Client: What is the target?

Consultant: It is a DUF101-domain-containing protein from core chlorophytes. The site combines an exposed strand edge with a neighbouring helix.

Client: Here is the target sequence: MLLAGGSNLEEAFANAGLGMYNYMTPLTEIVPSCTWDFEVEGHDEQSLLYNFLDELLFVFSTDLLVCCELEVLHLDRETWKIRACGKGENFVRGQHASGTEIKAITYSAMQITEKDNDAEVFVIVDI

And the starting 65-residue minibinder: DEDRLEELASALARNRNVALIVASSPSYIVIRMNGDGVEIIGYGDSSAFRERAIEFLERLLERLQ

Predicted starting complex, target first:
Amino acid sequence: MLLAGGSNLEEAFANAGLGMYNYMTPLTEIVPSCTWDFEVEGHDEQSLLYNFLDELLFVFSTDLLVCCELEVLHLDRETWKIRACGKGENFVRGQHASGTEIKAITYSAMQITEKDNDAEVFVIVDI
Amino acid sequence: DEDRLEELASALARNRNVALIVASSPSYIVIRMNGDGVEIIGYGDSSAFRERAIEFLERLLERLQ
Repeated sequence: MLLAGGSNLEEAFANAGLGMYNYMTPLTEIVPSCTWDFEVEGHDEQSLLYNFLDELLFVFSTDLLVCCELEVLHLDRETWKIRACGKGENFVRGQHASGTEIKAITYSAMQITEKDNDAEVFVIVDI
Repeated sequence: DEDRLEELASALARNRNVALIVASSPSYIVIRMNGDGVEIIGYGDSSAFRERAIEFLERLLERLQ
């Protein structure tokens, strides 16, 4: 068997990011016209998830970028690094509907589970 | 897992200005507590995932009583 990347955890992380964005603005209204890559790192599984979502929130807060497509390309369990790619566009008030602002990612009751090639994450955010 | 459910319930009971993101493959939902009840906002490609999320929420609310 080839050592290929990708597991349900990568998809769960990506979907957590999309859930975060969709809560702030409906992703059905976002055109994937721009692409950006990014890397984050942590020191364990939970800090990696925290930093991943925090980077996505930061990019929205500073550049108004919203991903409607998001992929974790590589999740390194030895170095706790993520390489990811997002596609979307700038949020434009008056064009894109506004949901609820997320102010911060928290560690409160954060849960990450993997079993039988299935992964789930639970993250509490401040609104 | 009952221990994890209790932890989530305690965290949500302590603070009304939070939302819970539940994400997996292939789907996600976001759950918010508010003064009148619970709001669920989701993007679900799978009705089975949505049903499981609702069952999870019902169990969570039972613990908040």

How do they meet?

Consultant: The binder's first strand pairs with the backbone of target V121, V123, V125 and I127. All structures and outcomes here are computed predictions, not measurements. Edits are to the binder, and each variant is compared with the template, the best design so far.

Client: Binder A23 rests against target N15 and A16 and pairs with V121. Should A23R be considered a downgrade?

Consultant: Yes, a large predicted downgrade, with no reliable placement on the target. Arginine probably cannot fit where a methyl group sits.

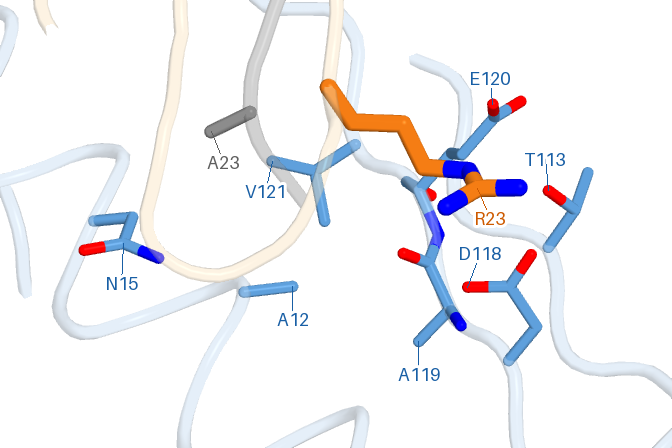
A23R overlaid on the earlier pose near target N15 and V121, with the old side chain gray, the new orange and target residues blue. Dashes in these pictures mark polar contacts in a single prediction; the text counts only contacts that most of the models share.

Client: Binder L8 touches target A109, Q111 and F122, while binder I21 touches target A16 and M20. Suppose L8V and I21N were introduced?

Consultant: Binding would probably weaken greatly, and the docking becomes uncertain. Both edits remove hydrophobic surface, so either could be responsible.

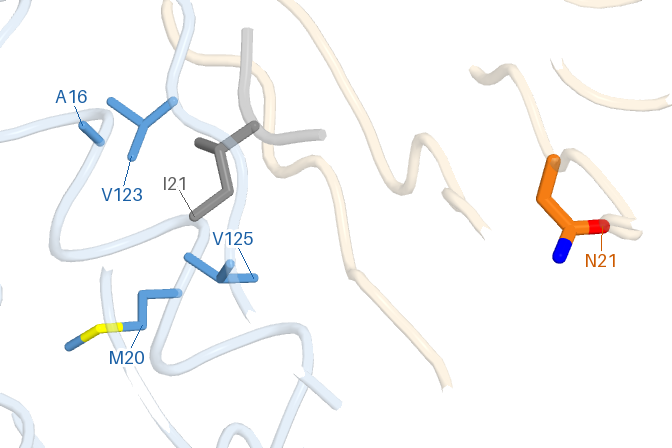
I21N overlaid on the earlier pose near target A16 and M20.

Client: Binder R4 hydrogen-bonds to target Q111, and binder N17 pairs with target I127. Is binding impaired by R4I with N17I?

Consultant: Yes, severely in the prediction. No dependable arrangement emerges, and the two effects cannot be separated.

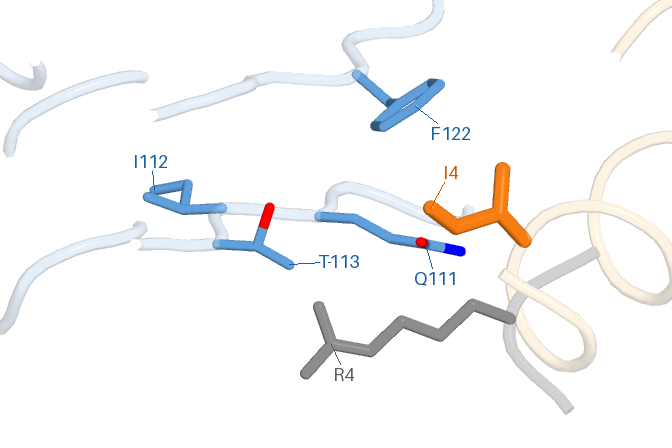
R4I overlaid on the earlier pose near target Q111 and F122.

Client: R32, on the binder's second strand, leans on target I127. Does R32Q bring stronger binding?

Consultant: No, predicted binding matches the template. Glutamine still meets I127 and hydrogen-bonds to target Y23, suggesting the charge is dispensable. The template stays.

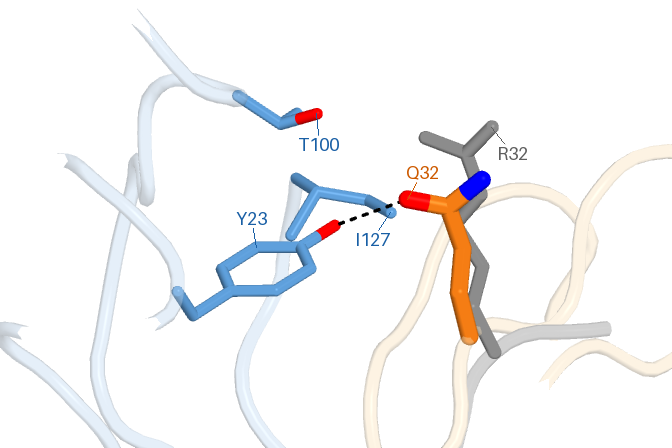
R32Q beside target Y23, T100 and I127.

Client: Binder E7 touches target A109, and I21 sits against target A16 and M20. Is E7D with I21L a downgrade?

Consultant: Yes, a large computed one, leaving the placement unresolved. Leucine's different branching may fit poorly, though the shorter aspartate could also matter.

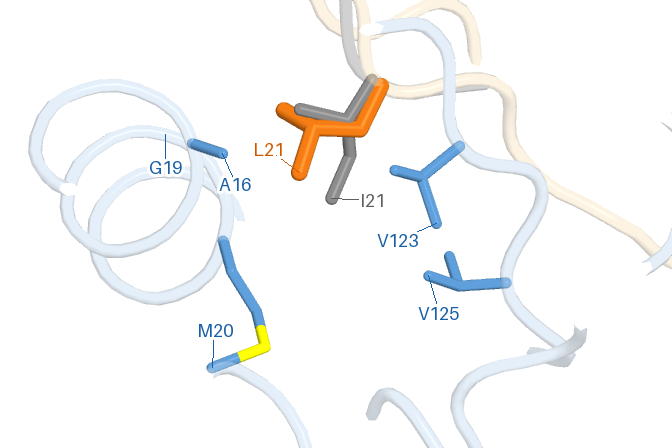
I21L among target A16, M20 and V123.

Client: Suppose I21M were introduced at that same spot, with S27A in a binder loop that grazes target N15?

Consultant: Binding would probably weaken, again without a trustworthy pose. Flexible methionine may fill the space less neatly, but neither edit is isolated.

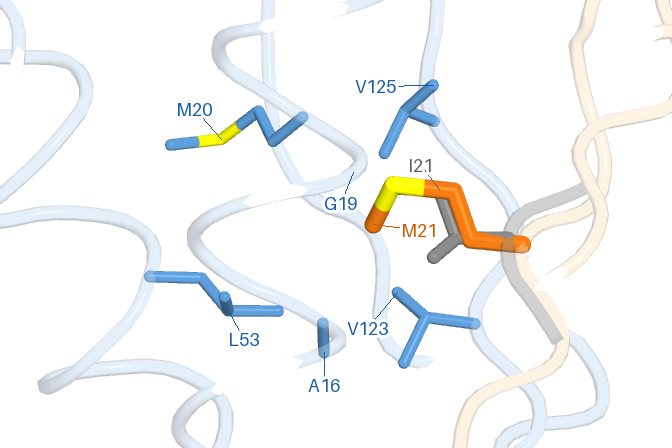
I21M among target A16, M20, L53 and V123.

Client: Binder loop residue S46 has no lasting target contact. Is binding impaired by S46T?

Consultant: Not at all; predicted binding is enhanced, and S46T enters the template. Threonine also stays off the target. Binder R32, F49 and F56 gain contacts with target Y23, E120 and A109 respectively, while others lapse, so the effect seems indirect.

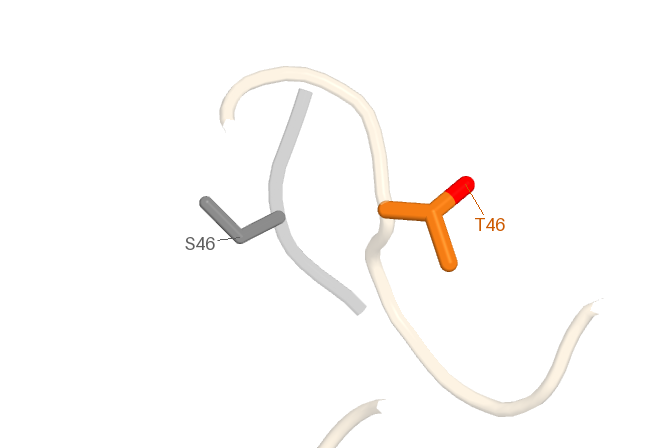
S46T, with the old binder overlaid on the new pose and no target residue nearby.

Client: Back to I21, against target A16 and M20. Does I21F bring stronger binding?

Consultant: No, predicted binding weakens sharply, with no settled placement. This lone edit suggests hydrophobicity is not enough: the ring is probably too bulky between the target's helix and strand.

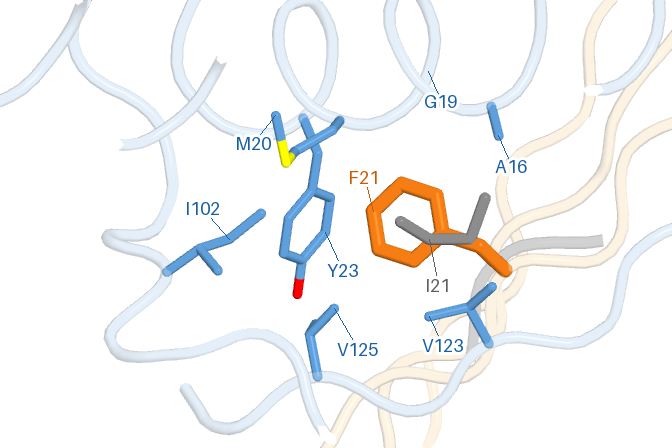
I21F among target A16, M20, Y23 and V125.

Client: Binder S27 skims target N15, and G37, on the third strand, has no steady partner. Is S27G with G37R a downgrade?

Consultant: No, a predicted upgrade, and both are kept. Neither gains a contact, although the binder's first helix gains some with target A109, Q111 and F122. The cause is unclear.

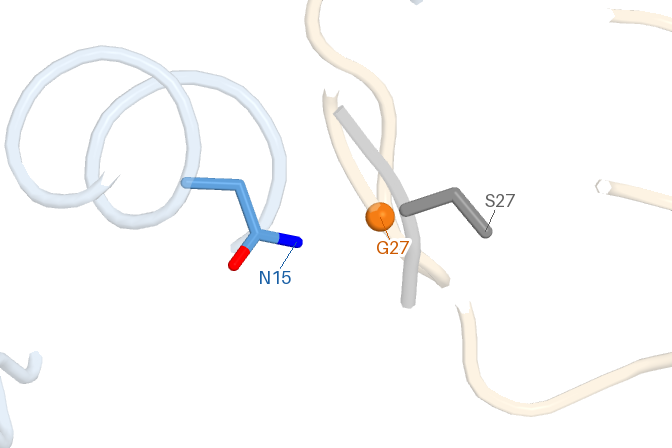
S27G beside target N15.

Client: F56, on the binder's second helix, lies against target F122. What would happen with F56M?

Consultant: Binding would probably weaken. Methionine meets target E120 instead, and although binder L12 and L57 reach F122, they apparently cannot replace the aromatic contact.

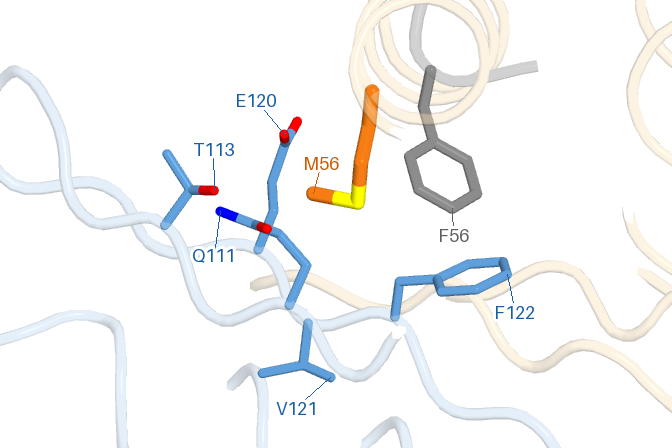
F56M near target E120 and F122, with the old binder overlaid on the new pose.

Client: A53, on that helix, makes no regular target contact. Is binding impaired by A53V?

Consultant: No, it is enhanced in the model, so A53V is carried forward. Valine brushes target F122, and binder N17 and R52 settle against target I127 and E120 as first-helix contacts fade. The added bulk may adjust how the helix sits.

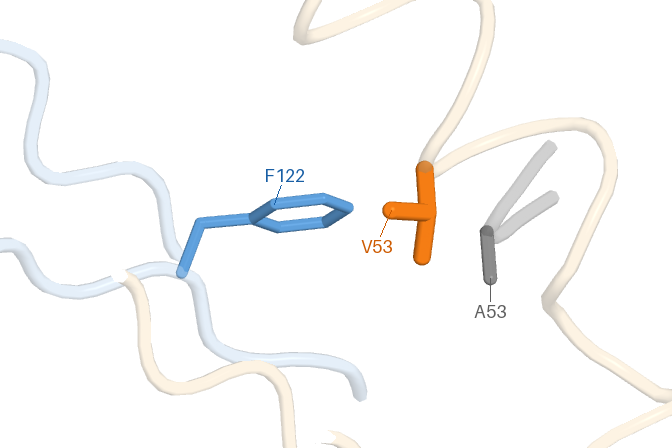
A53V near target F122, with the old binder overlaid on the new pose.

Client: Binder N17 pairs with target I127, and I21 still meets target A16 and M20. Does N17R with I21K strengthen binding?

Consultant: No, expected binding falls steeply, and no convincing complex forms. Burying lysine's charge in a nonpolar patch is a plausible cause, though N17R may contribute.

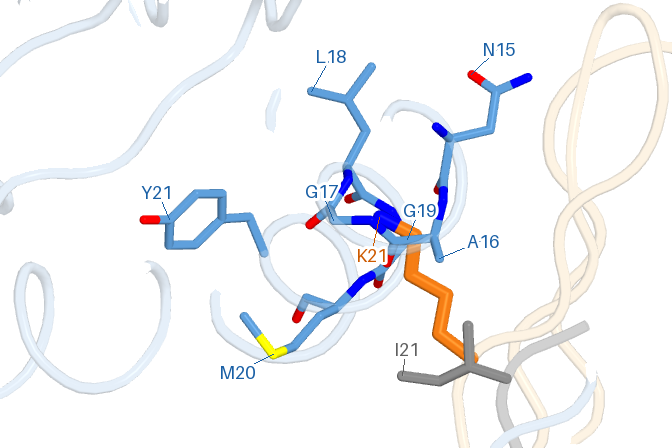
I21K overlaid on the earlier pose near target A16, G19 and M20.

Client: Binder P26 only grazes target N15, and G42 has no stable contact. Is P26D with G42S a downgrade?

Consultant: No, a computed upgrade, and both join the template. Neither adds a contact, and binder S24 and S25 lose hydrogen bonds to the target, so the contacts do not explain it.

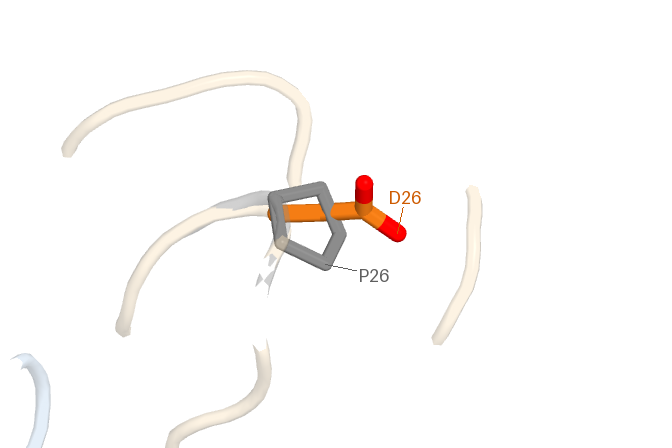
P26D, with no target residue close enough to draw.

Client: V18, on the binder's pairing strand, presses against target I124. Suppose V18S were introduced?

Consultant: Binding would probably weaken a great deal. Serine only skims target I124 through I127. It likely sacrifices both hydrophobic contact and valine's preference for strands.

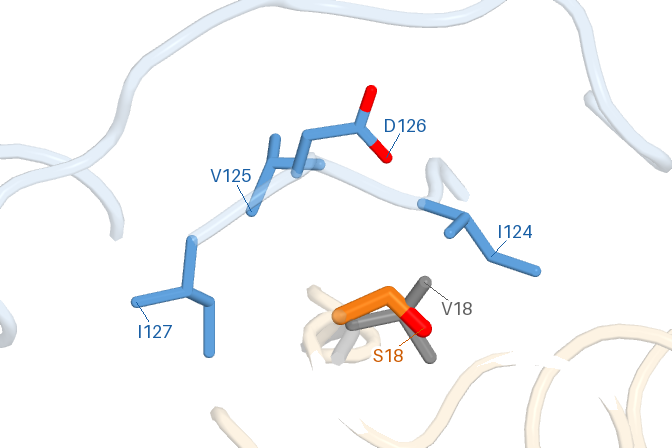
V18S beside target I124, V125, D126 and I127.

Client: Binder N17 both touches target I127 and bonds to its backbone. Is binding impaired by N17L alone?

Consultant: Yes, the predicted loss is large. Leucine still touches I127, but the backbone hydrogen bond disappears. Asparagine may favor the local shape that this pairing needs.

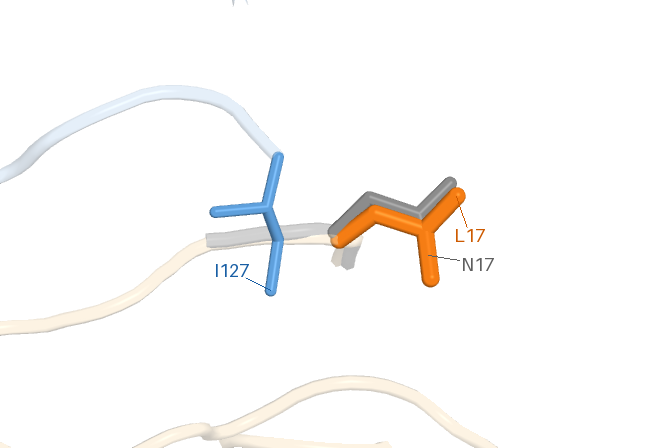
N17L beside target I127.

Client: Binder R32 now touches target Y23 and I127 and hydrogen-bonds to T100. Does R32T bring stronger binding?

Consultant: No, modelled binding is about the same, and the template stays. Threonine keeps only the Y23 contact, so arginine's reach seems unnecessary.

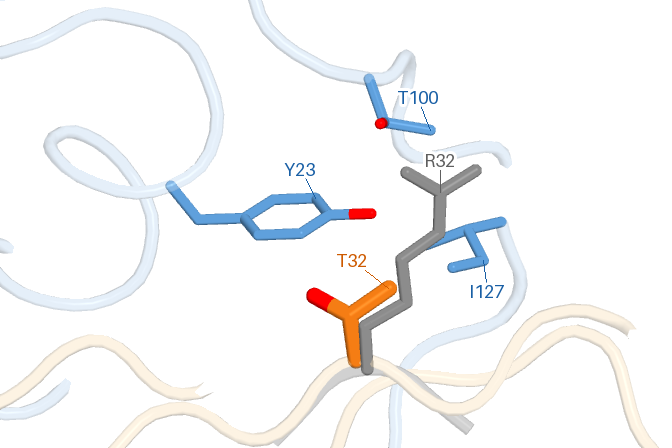
R32T near target Y23, T100 and I127.

Client: Binder G27 lightly brushes target N15. Should G27R be considered a downgrade?

Consultant: No, essentially a lateral move in the prediction, and it is not kept. Arginine forms a salt bridge with target D118, but competition from water may leave little net benefit.

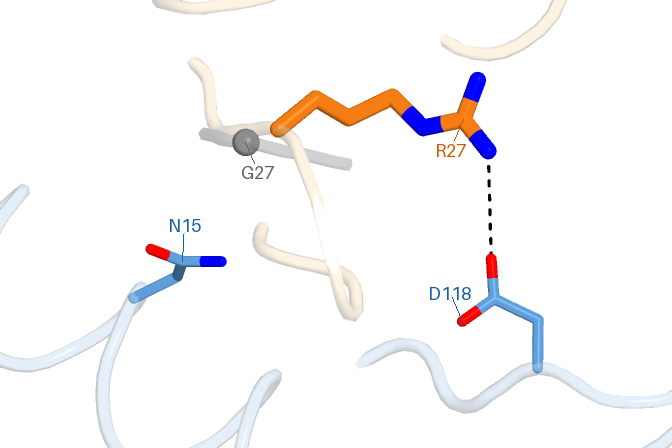
G27R near target N15 and D118.

Client: Binder F56 now covers target A109, Q111 and F122. Suppose F56E were introduced?

Consultant: Binding would probably be far weaker. Glutamate hydrogen-bonds to Q111 and still touches F122, but a charged group seems a poor substitute for a ring on this largely nonpolar patch.

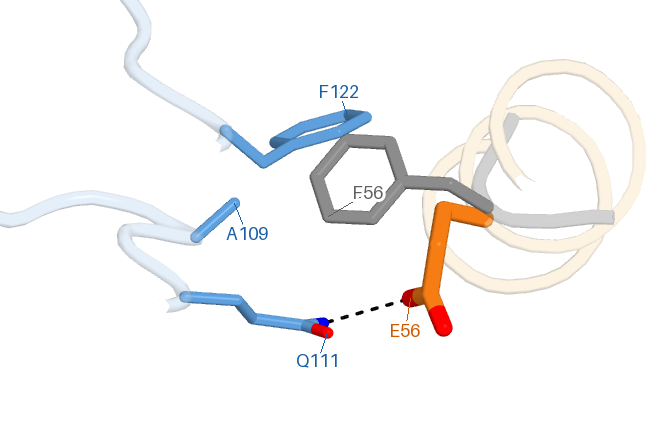
F56E near target A109, Q111 and F122.

Client: Binder R32 still meets target Y23, T100 and I127, while binder G44, I54 and L64 lack steady target contacts. Is binding impaired by combining R32T, G44N, I54V and L64A?

Consultant: Not at all; predicted binding is enhanced, and all four are kept. Binder T32 hydrogen-bonds to Y23, and binder R37 takes over the bond to T100. Since R32T alone changes little, the gain presumably involves the other edits or the combination.

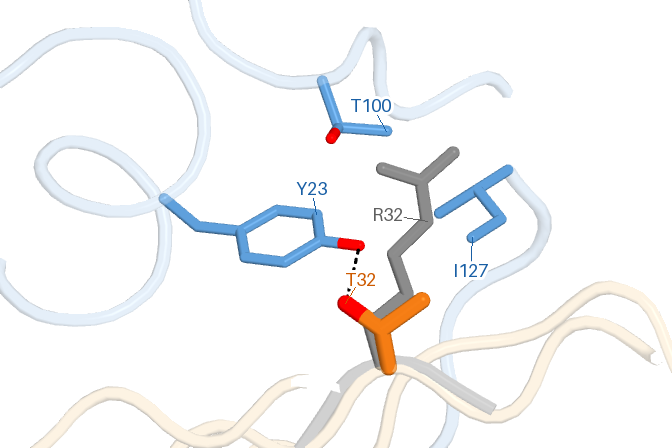
R32T in the combined variant, near target Y23, T100 and I127.

Client: Which design is best overall?

Consultant: That last variant, predicted to be far better than the start. It carries P26D, S27G, R32T, G37R, G42S, G44N, S46T, A53V, I54V and L64A.

Its sequence is: DEDRLEELASALARNRNVALIVASSDGYIVITMNGDRVEIISYNDTSAFRERVVEFLERLLERAQ

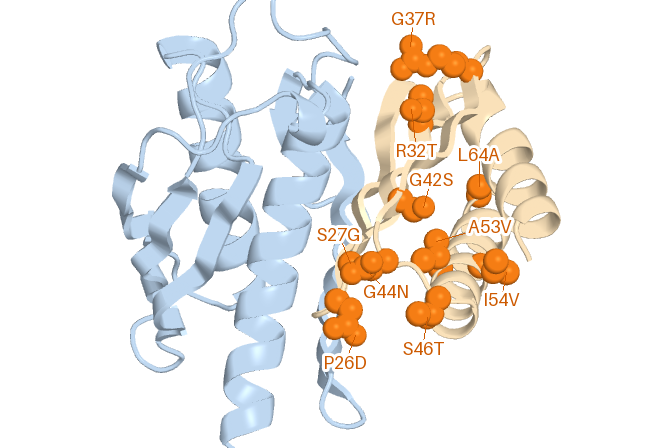
The final complex, with the target pale blue, the binder pale orange and side chains that differ from the start as orange spheres.

Client: So what does this target want from a binder?

Consultant: The predictions favor a strand paired along target V121 to I127. On that binder strand, they favor asparagine at 17, valine at 18 against target I124, isoleucine at 21 against target A16 and M20, and a small alanine at 23. Beyond it, they favor aromatic F56 over target F122. In the final model, binder Y28, V30 and I41 cover the target helix, and binder R52 forms a salt bridge with target E120, though no variant tests these.

The predictions argue against bulk at binder positions 21 and 23, leucine at 17, and polar replacements at 18 or 56. Positions 27 and 32 are more tolerant, and an added salt bridge need not help. The predicted gains come from edits around the margins of the interface or away from it, with the central residues preserved.